The binding site on the anti-sigma factor antagonist from Leptolyngbyaceae posed a mixed chemical problem. Its leucine, valine, methionine and phenylalanine side chains lay among hydroxyl groups and charges, so a binder had to cover nonpolar surface without leaving polar groups buried and unpaired. All structures were computed, and the effect of each mutation was inferred from those predictions rather than measured.

Target sequence: MVSANTTVQVLTPSGILDGTQAEEIRSQVDHALSAGATTLLMDLKDTTFVDSSGLGTLVSVLKKLRAQGGDMFVCSINPQVKMLFELTSMDQVFQIFKDREAFEISQ

Starting minibinder sequence (67 residues): MKKEELKEALKEILRYLAKGFQEVLKDLKSDDDDGDEEFDKFFKRYDSFFKFLREYLKEIEKEEAKQ

Predicted complex (target, then binder):
């Protein structure tokens, strides 16, 4: 059996994930869903921090994916983002992998 | 005084926010468009607070690295 990656879309936002990135991320998600993606990986390897609007964007994307029978995952968070997720209980909301490789192994 | 008291106050605020986030996420079953707007409004209210939170987390990371 050959596993195809056409059902998984990876987004790699950079810098501070904030409200200025929200529209671009939502547009990328809508495009991926229109192309048949059912799973979204938010690879935060280049993300230095996530502010409140950024968390809201991630939660909204997760909601949208699950409403259509899919799911959203996160990987590669740095120590500050990890502490933020723990303090806001987002580590209980998102399934978080160490890096993209760990995610791919888990699939 | 103030550093330890500030840290505890920030933890209490964050605990409150975490409860708010969880309540909003319980509406994932709802397809209500009004829910999405309330999501955005709720999170946007705290953008300025998160700027200060970023500085706080940098200090915690530095202190843990020294130990």
């Amino acid at each position: 059996m050959v596993s195809a990656n056409t059902t998984v879309q990876v987004l790699t936002p950079s810098g501070i994930l904030d409200g200025t990135q929200a529209e671009e991320i939502r547009s990328q998600v809508d495009h991926a869903l229109s192309a048949g993606a059912t799973t979204l990986l938010m690879d935060l390897k280049d993300t230095t921090f996530v502010d409140s609007s950024g968390l809201g964007t991630l939660v909204s994307v997760l909601k949208k994916l699950r409403a259509q029978g899919g799911d959203m995952f996160v990987c590669s968070i740095n120590p500050q983002v990890k502490m933020l997720f723990e303090l806001t209980s987002m580590d209980q909301v998102f399934q978080i992998f160490k890096d993209r490789e760990a995610f791919e192994i888990s699939q | 005084m103030k550093k330890e008291e500030l840290k505890e106050a920030l933890k209490e605020i964050l605990r409150y926010l975490a409860k708010g986030f969880q309540e909003v996420l319980k509406d994932l079953k709802s397809d209500d468009d009004d829910g999405d707007e309330e999501f955005d409004k709720f999170f946007k209210r705290y953008d300025s607070f998160f700027k200060f939170l970023r500085e706080y987390l940098k200090e915690i990371e530095k202190e843990e690295a020294k130990q």

In the binder's first helix, Leu14, Phe21, Leu25 and Leu28 met target Leu87, Thr88, Val93 and Lys63, respectively. In the second, Phe39, Phe43, Phe50, Leu53, Arg54 and Leu57 covered a surface that included target Phe49, Leu55, Val59 and Leu84. Each candidate was made from, and compared with, the best design so far, termed the template.

## Candidate 1

Relative to the template, Leu17 to Phe, Asp32 to Glu and Phe43 to Arg were predicted to disfavor complex formation. Binder Phe43 had rested against target Ser52, Leu55 and Gly56, while binder Asp32 had grazed target Lys63 and Leu17 had lacked a steady partner. The candidate could not be placed reliably on the target, leaving the responsible mutation unidentified.

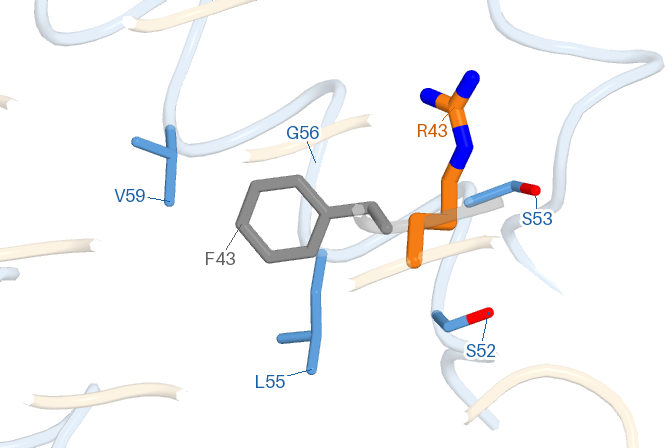
Binder Phe43 to Arg, with the old side chain in gray, the new in orange, and target Ser52, Ser53, Leu55, Gly56 and Val59 in blue. Throughout, dashed lines are the polar contacts of just the one model drawn; the text goes by what most predictions agree on, which may be fewer bonds.

## Candidate 2

With Phe21 to Met, Leu53 to Met and Lys66 to Ala, predicted binding moved downward. Binder Phe21 and Leu53 had contacted target Thr88 and Leu84, respectively, whereas binder Lys66 had made no lasting contact. Flexible methionines may have filled these positions less well, although no dependable complex was obtained to show this.

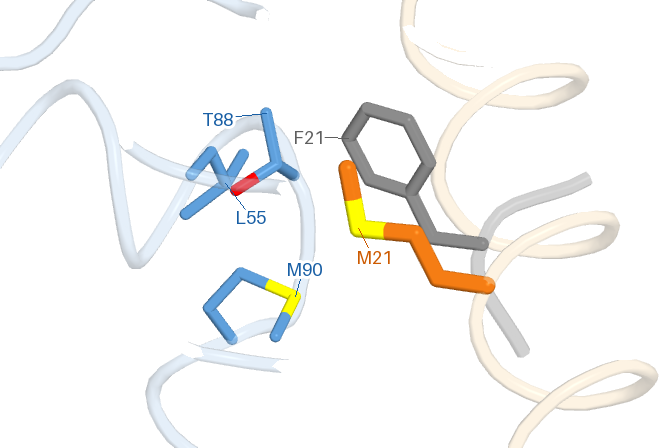
Binder Phe21 to Met, with target Leu55, Thr88 and Met90.

## Candidate 3

The computed outcome of Phe21 to Tyr and Lys44 to Arg was a loss of binding. The arginine conserved a charge that had only brushed target Ser53, while the tyrosine added a hydroxyl to the ring beside target Thr88. Burying that hydroxyl may have been costly, but the new geometry was uncertain.

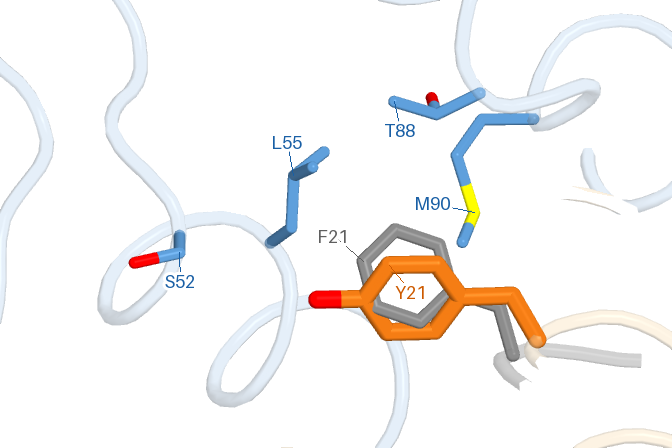
Binder Phe21 to Tyr, with target Ser52, Leu55, Thr88 and Met90.

## Candidate 4

Gly20 to Asp and Phe43 to Arg were expected to weaken binding. Binder Gly20 had no steady partner, and the aromatic ring over target Ser52, Leu55 and Gly56 was again removed. Without a well-defined complex, the loss of that ring could not be separated from the effects of the new charges.

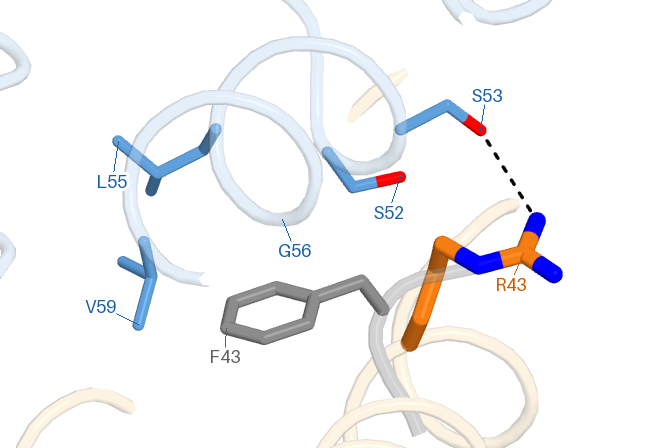
Binder Phe43 to Arg, beside target Ser52, Leu55, Gly56 and Val59.

## Candidate 5

Predicted affinity following Leu17 to Phe, Leu25 to Val and Ile60 to Lys turned out higher. Binder Phe17 reached target Thr88 and Met90, which the leucine had not engaged. The shorter Val25 left target Val93 and grazed target Val59, and Lys60 gave up a marginal contact with target Met83.

Elsewhere, binder Phe21 exchanged target Thr88 for Val59 and Val93. Binder Asp47 lost both an unfavorable approach to target Asp51 and a hydrogen bond to the target Ser53 backbone. Broader aromatic coverage of nonpolar surface plausibly helped, though no mutation was isolated. This candidate became the template.

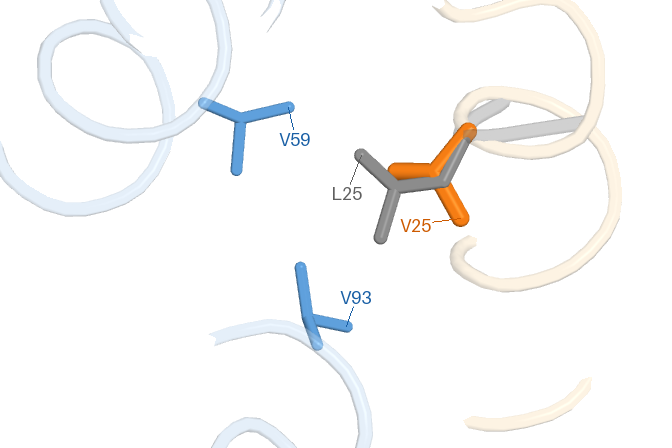
Binder Leu25 to Val, with target Val59 and Val93.

## Candidate 6

Relative to the new template, Phe17 to Tyr, Phe21 to Gly and Ser30 to Asn seemed to strongly disfavor the modelled complex. Glycine removed the ring that had covered target Val59, Met90 and Val93, and tyrosine added polarity near target Thr88 and Met90. Binder Ser30 had only skimmed target Lys63. No reliable arrangement emerged, perhaps because the aromatic pair had been dismantled.

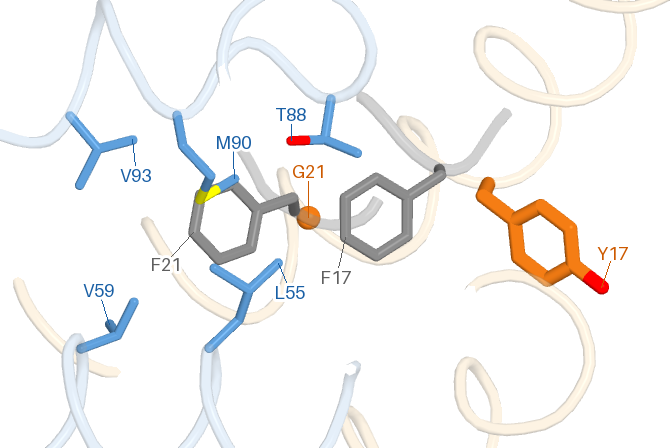
Binder Phe21 to Gly and Phe17 to Tyr, overlaid on the template's pose, with target Val59, Thr88, Met90 and Val93.

## Candidate 7

For Phe43 to Ser and Asp47 to His, the direction of predicted binding was downward. Binder Ser43 added a hydrogen bond to the backbone of target Ser52 but no longer reached target Leu55 or Gly56. Binder His47, like the aspartate, made only slight contact. Binder Phe17 and Phe21 gained target Leu55, and binder Val25 settled against target Val59, while Phe21 lost target Val93. The new contacts apparently did not make up for those lost.

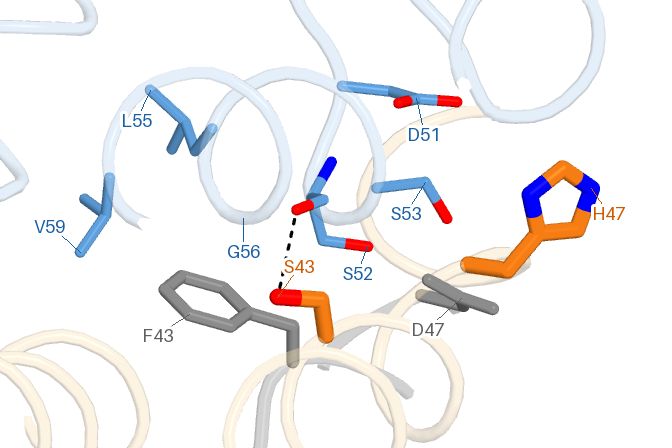
Binder Phe43 to Ser and Asp47 to His, with target Asp51, Ser52, Ser53, Leu55 and Gly56.

## Candidate 8

The outcome of Phe43 to Glu, Asp47 to Ala and Arg54 to Ala was a large predicted loss of binding. Binder Arg54 had lain against target Ile16 and Phe49, whereas binder Asp47 had only brushed target Ser52 and Ser53. Truncating the arginine while placing a carboxylate near target Leu55 may have disrupted separate anchors, but the binder's position was unresolved.

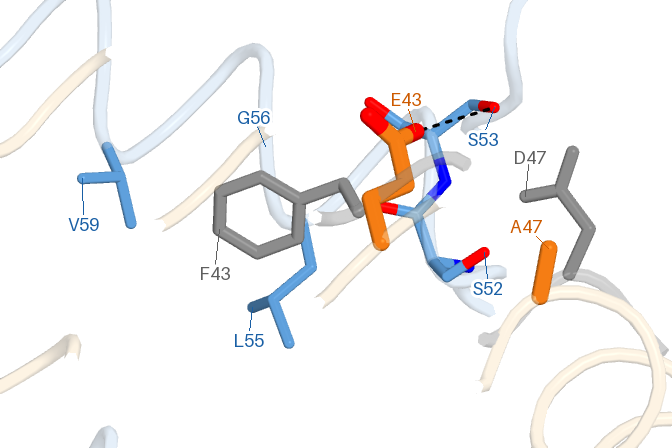
Binder Phe43 to Glu and Asp47 to Ala, with target Ser52, Ser53, Leu55 and Gly56.

## Candidate 9

Val25 to Ile, Asp36 to Leu and Arg54 to Ala were expected to weaken binding greatly. Binder Val25 had made only glancing contact with target Val59, and binder Asp36 had no steady partner. Uncovering target Ile16 and Phe49 was therefore the likeliest cause, although no trustworthy complex was available to confirm it.

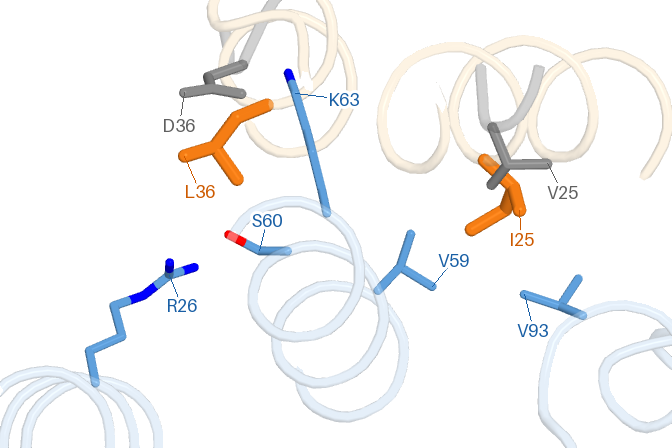
Binder Asp36 to Leu and Val25 to Ile, overlaid on the template's pose, with target Arg26, Val59, Ser60, Lys63 and Val93.

## Candidate 10

Computed affinity following Phe21 to Trp and Arg54 to Trp turned out far lower. Both positions had been engaged, the first with target Val59, Met90 and Val93 and the second with target Ile16 and Phe49. The candidate found no clear placement, suggesting that a bulky indole fitted poorly at one or both sites.

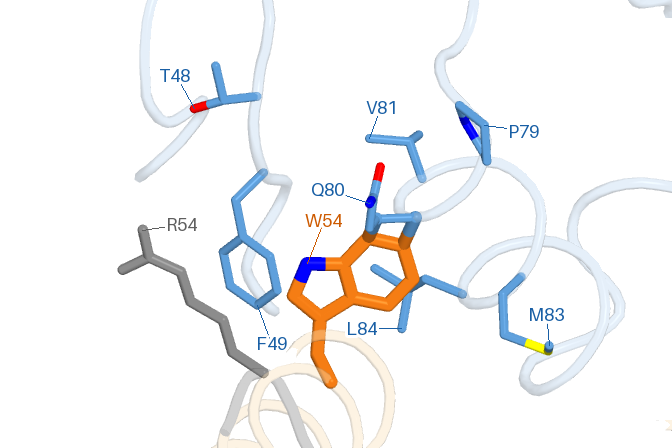
Binder Arg54 to Trp, with target Phe49, Pro79, Gln80, Met83 and Leu84.

## Candidate 11

Compared with the template, Asp36 to Tyr, Phe50 to Leu and Leu57 to Ile were predicted to disfavor complex formation. Binder Phe50 had spanned target Asp51, Ser52, Leu55 and Leu84, and binder Leu57 had covered target Met83 and Leu84, while position 36 had been unengaged. A smaller side chain at 50 or altered branching at 57 may have loosened the fit, but the binding mode remained uncertain.

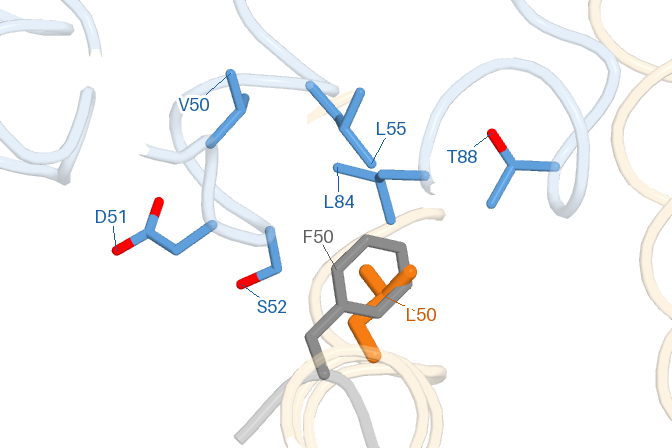
Binder Phe50 to Leu, with target Asp51, Ser52, Leu55 and Leu84.

## Candidate 12

With Lys3 to Leu, Tyr16 to Glu and Phe49 to Tyr in the binder, predicted binding showed no real movement. None of these positions steadily contacted the target before or after mutation. Binder Asp47 gained hydrogen bonds to the backbone of target Ser52 and Ser53 but also approached the like charge of target Asp51, changes that may have offset each other. The template was retained.

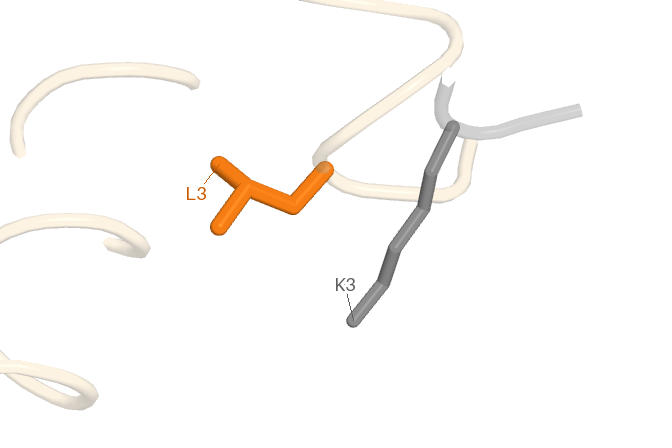
Binder Lys3 to Leu, with the old binder overlaid on the new pose and no target residue near enough to draw.

## Candidate 13

The modelled outcome of Leu14 to Lys, Phe43 to Arg and Arg54 to Ala was a large loss of binding. Charges replaced the nonpolar side chains that had met target Leu87 and Leu55, and the complex was poorly defined. Every candidate that replaced binder Arg54 had fared far worse, pointing to its contact with target Ile16 and Phe49, although it was never mutated alone.

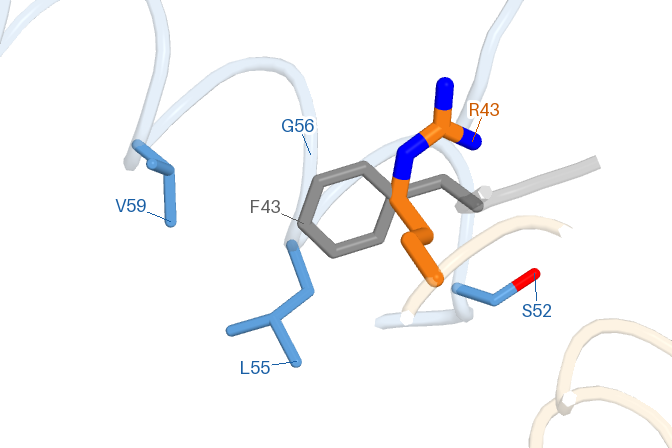
Binder Phe43 to Arg, near target Ser52, Leu55, Gly56 and Val59.

## Candidate 14

Leu10 to Val and Asp33 to Pro were expected to improve binding greatly. Binder position 10 remained without a steady partner, but the previously unengaged loop position 33 now rested against target Ser60 and Lys63. Neighboring binder Asp34 formed salt bridges with target Arg26 and Lys64, despite nearing target Asp30. Proline restricts the backbone and may have held the acidic loop in a shape suited to this basic patch, though a contribution from Val10 was not excluded. Both mutations were carried forward.

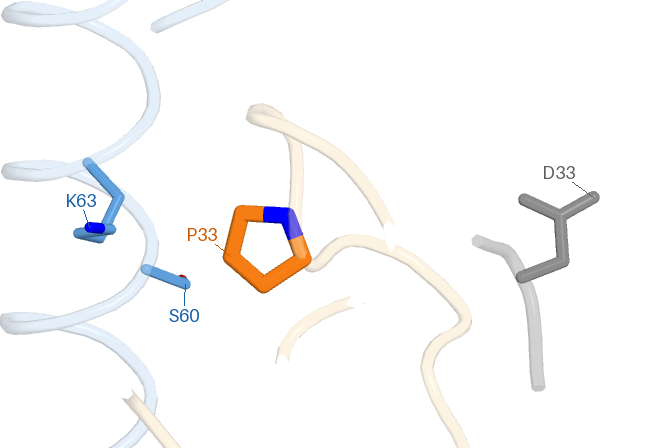
Binder Asp33 to Pro, with the old binder overlaid on the new pose, beside target Ser60 and Lys63.

## Candidate 15

Predicted affinity following Met1 to Ser, Asp36 to Leu and Phe43 to Arg turned out higher. Binder Leu36 gained contact with target Ser60, while position 1 stayed unengaged. Binder Arg43 lost target Leu55 but kept target Ser52 and Gly56, adding hydrogen bonds to the serine's side chain and backbone.

The binder also shifted. Its Phe21 moved from target Val59 and Met90 to Thr88, its Val25 reached target Ser89 and Val93, and its Leu14 left target Leu87. Arg43 and Leu36 had each appeared in less favorable candidates, so their value probably depended on context, perhaps the altered loop or each other. This candidate became the template.

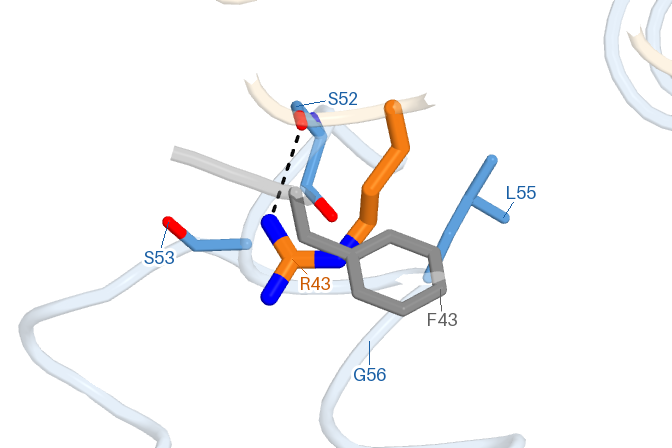
Binder Phe43 to Arg, with target Ser52, Ser53, Leu55 and Gly56.

## Candidate 16

Relative to that template, Phe52 to Leu and Leu53 to Met seemed to strongly disfavor the computed complex. Binder position 52 had no steady partner in either form, and Met53 kept the leucine's contacts with target Leu84 and Leu87, so local contacts did not explain the result. Farther away, binder Phe17, Leu28 and Lys58 lost their packing against target Thr88, Lys63 and Gln80, respectively, while binder Leu57 gained target Leu87. A change in how the helices sat together was one possible cause. Neither mutation was kept.

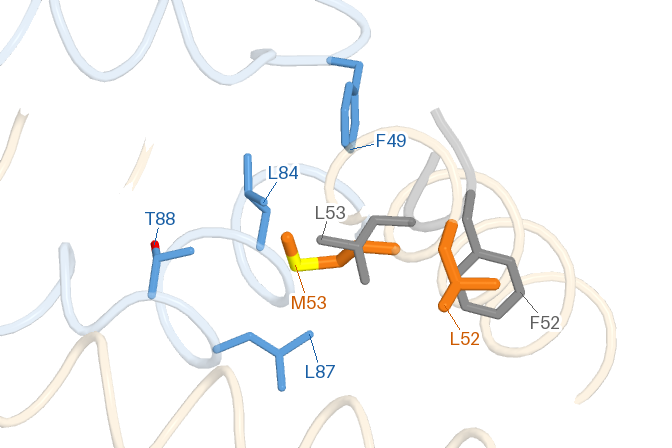
Binder Leu53 to Met and Phe52 to Leu, with target Phe49, Leu84, Leu87 and Thr88.

## The resulting design

Candidate 15 was the best overall, with predicted binding far above that of the starting design. It carried Met1 to Ser, Leu10 to Val, Leu17 to Phe, Leu25 to Val, Asp33 to Pro, Asp36 to Leu, Phe43 to Arg and Ile60 to Lys, and its interface was modelled with confidence.

Final sequence: SKKEELKEAVKEILRYFAKGFQEVVKDLKSDDPDGLEEFDKFRKRYDSFFKFLREYLKEKEKEEAKQ

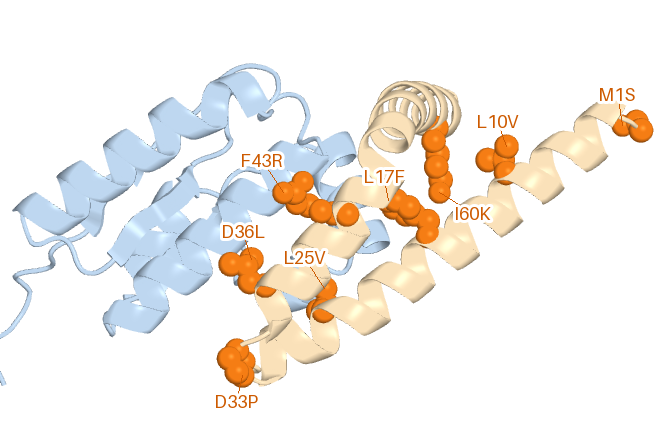
The whole final complex, with the target in pale blue, the binder in pale orange and side chains that differ from the start as orange spheres.

The predictions favored a broad nonpolar face across both binder helices. In the first, this meant phenylalanines at 17 and 21 against target Thr88, and aliphatic residues at 25 and 28 around target Val93. In the second, it meant aromatic rings at 39 and 50 around target Leu55, leucines at 53 and 57 against target Leu84, and the long arginine side chain at 54 over target Ile16 and Phe49.

Near target Ser60, the favored designs carried proline at binder position 33 and leucine at 36, although the proline's direct contacts did not persist in the final complex. Hydrogen bonds completed the interface, from binder Arg43 and Asp47 to target Ser52 and from binder Glu61 to target Gln80. Arginine at 43 was favored only in a design that also had Pro33 and Leu36; otherwise, designs retaining phenylalanine there fared better.

Because mutations always came in groups, the cautions remained inferences. The predictions argued against replacing binder Phe21 or Arg54, placing serine or glutamate at 43, and altering the Phe50, Leu53 and Leu57 surface, even with other nonpolar side chains.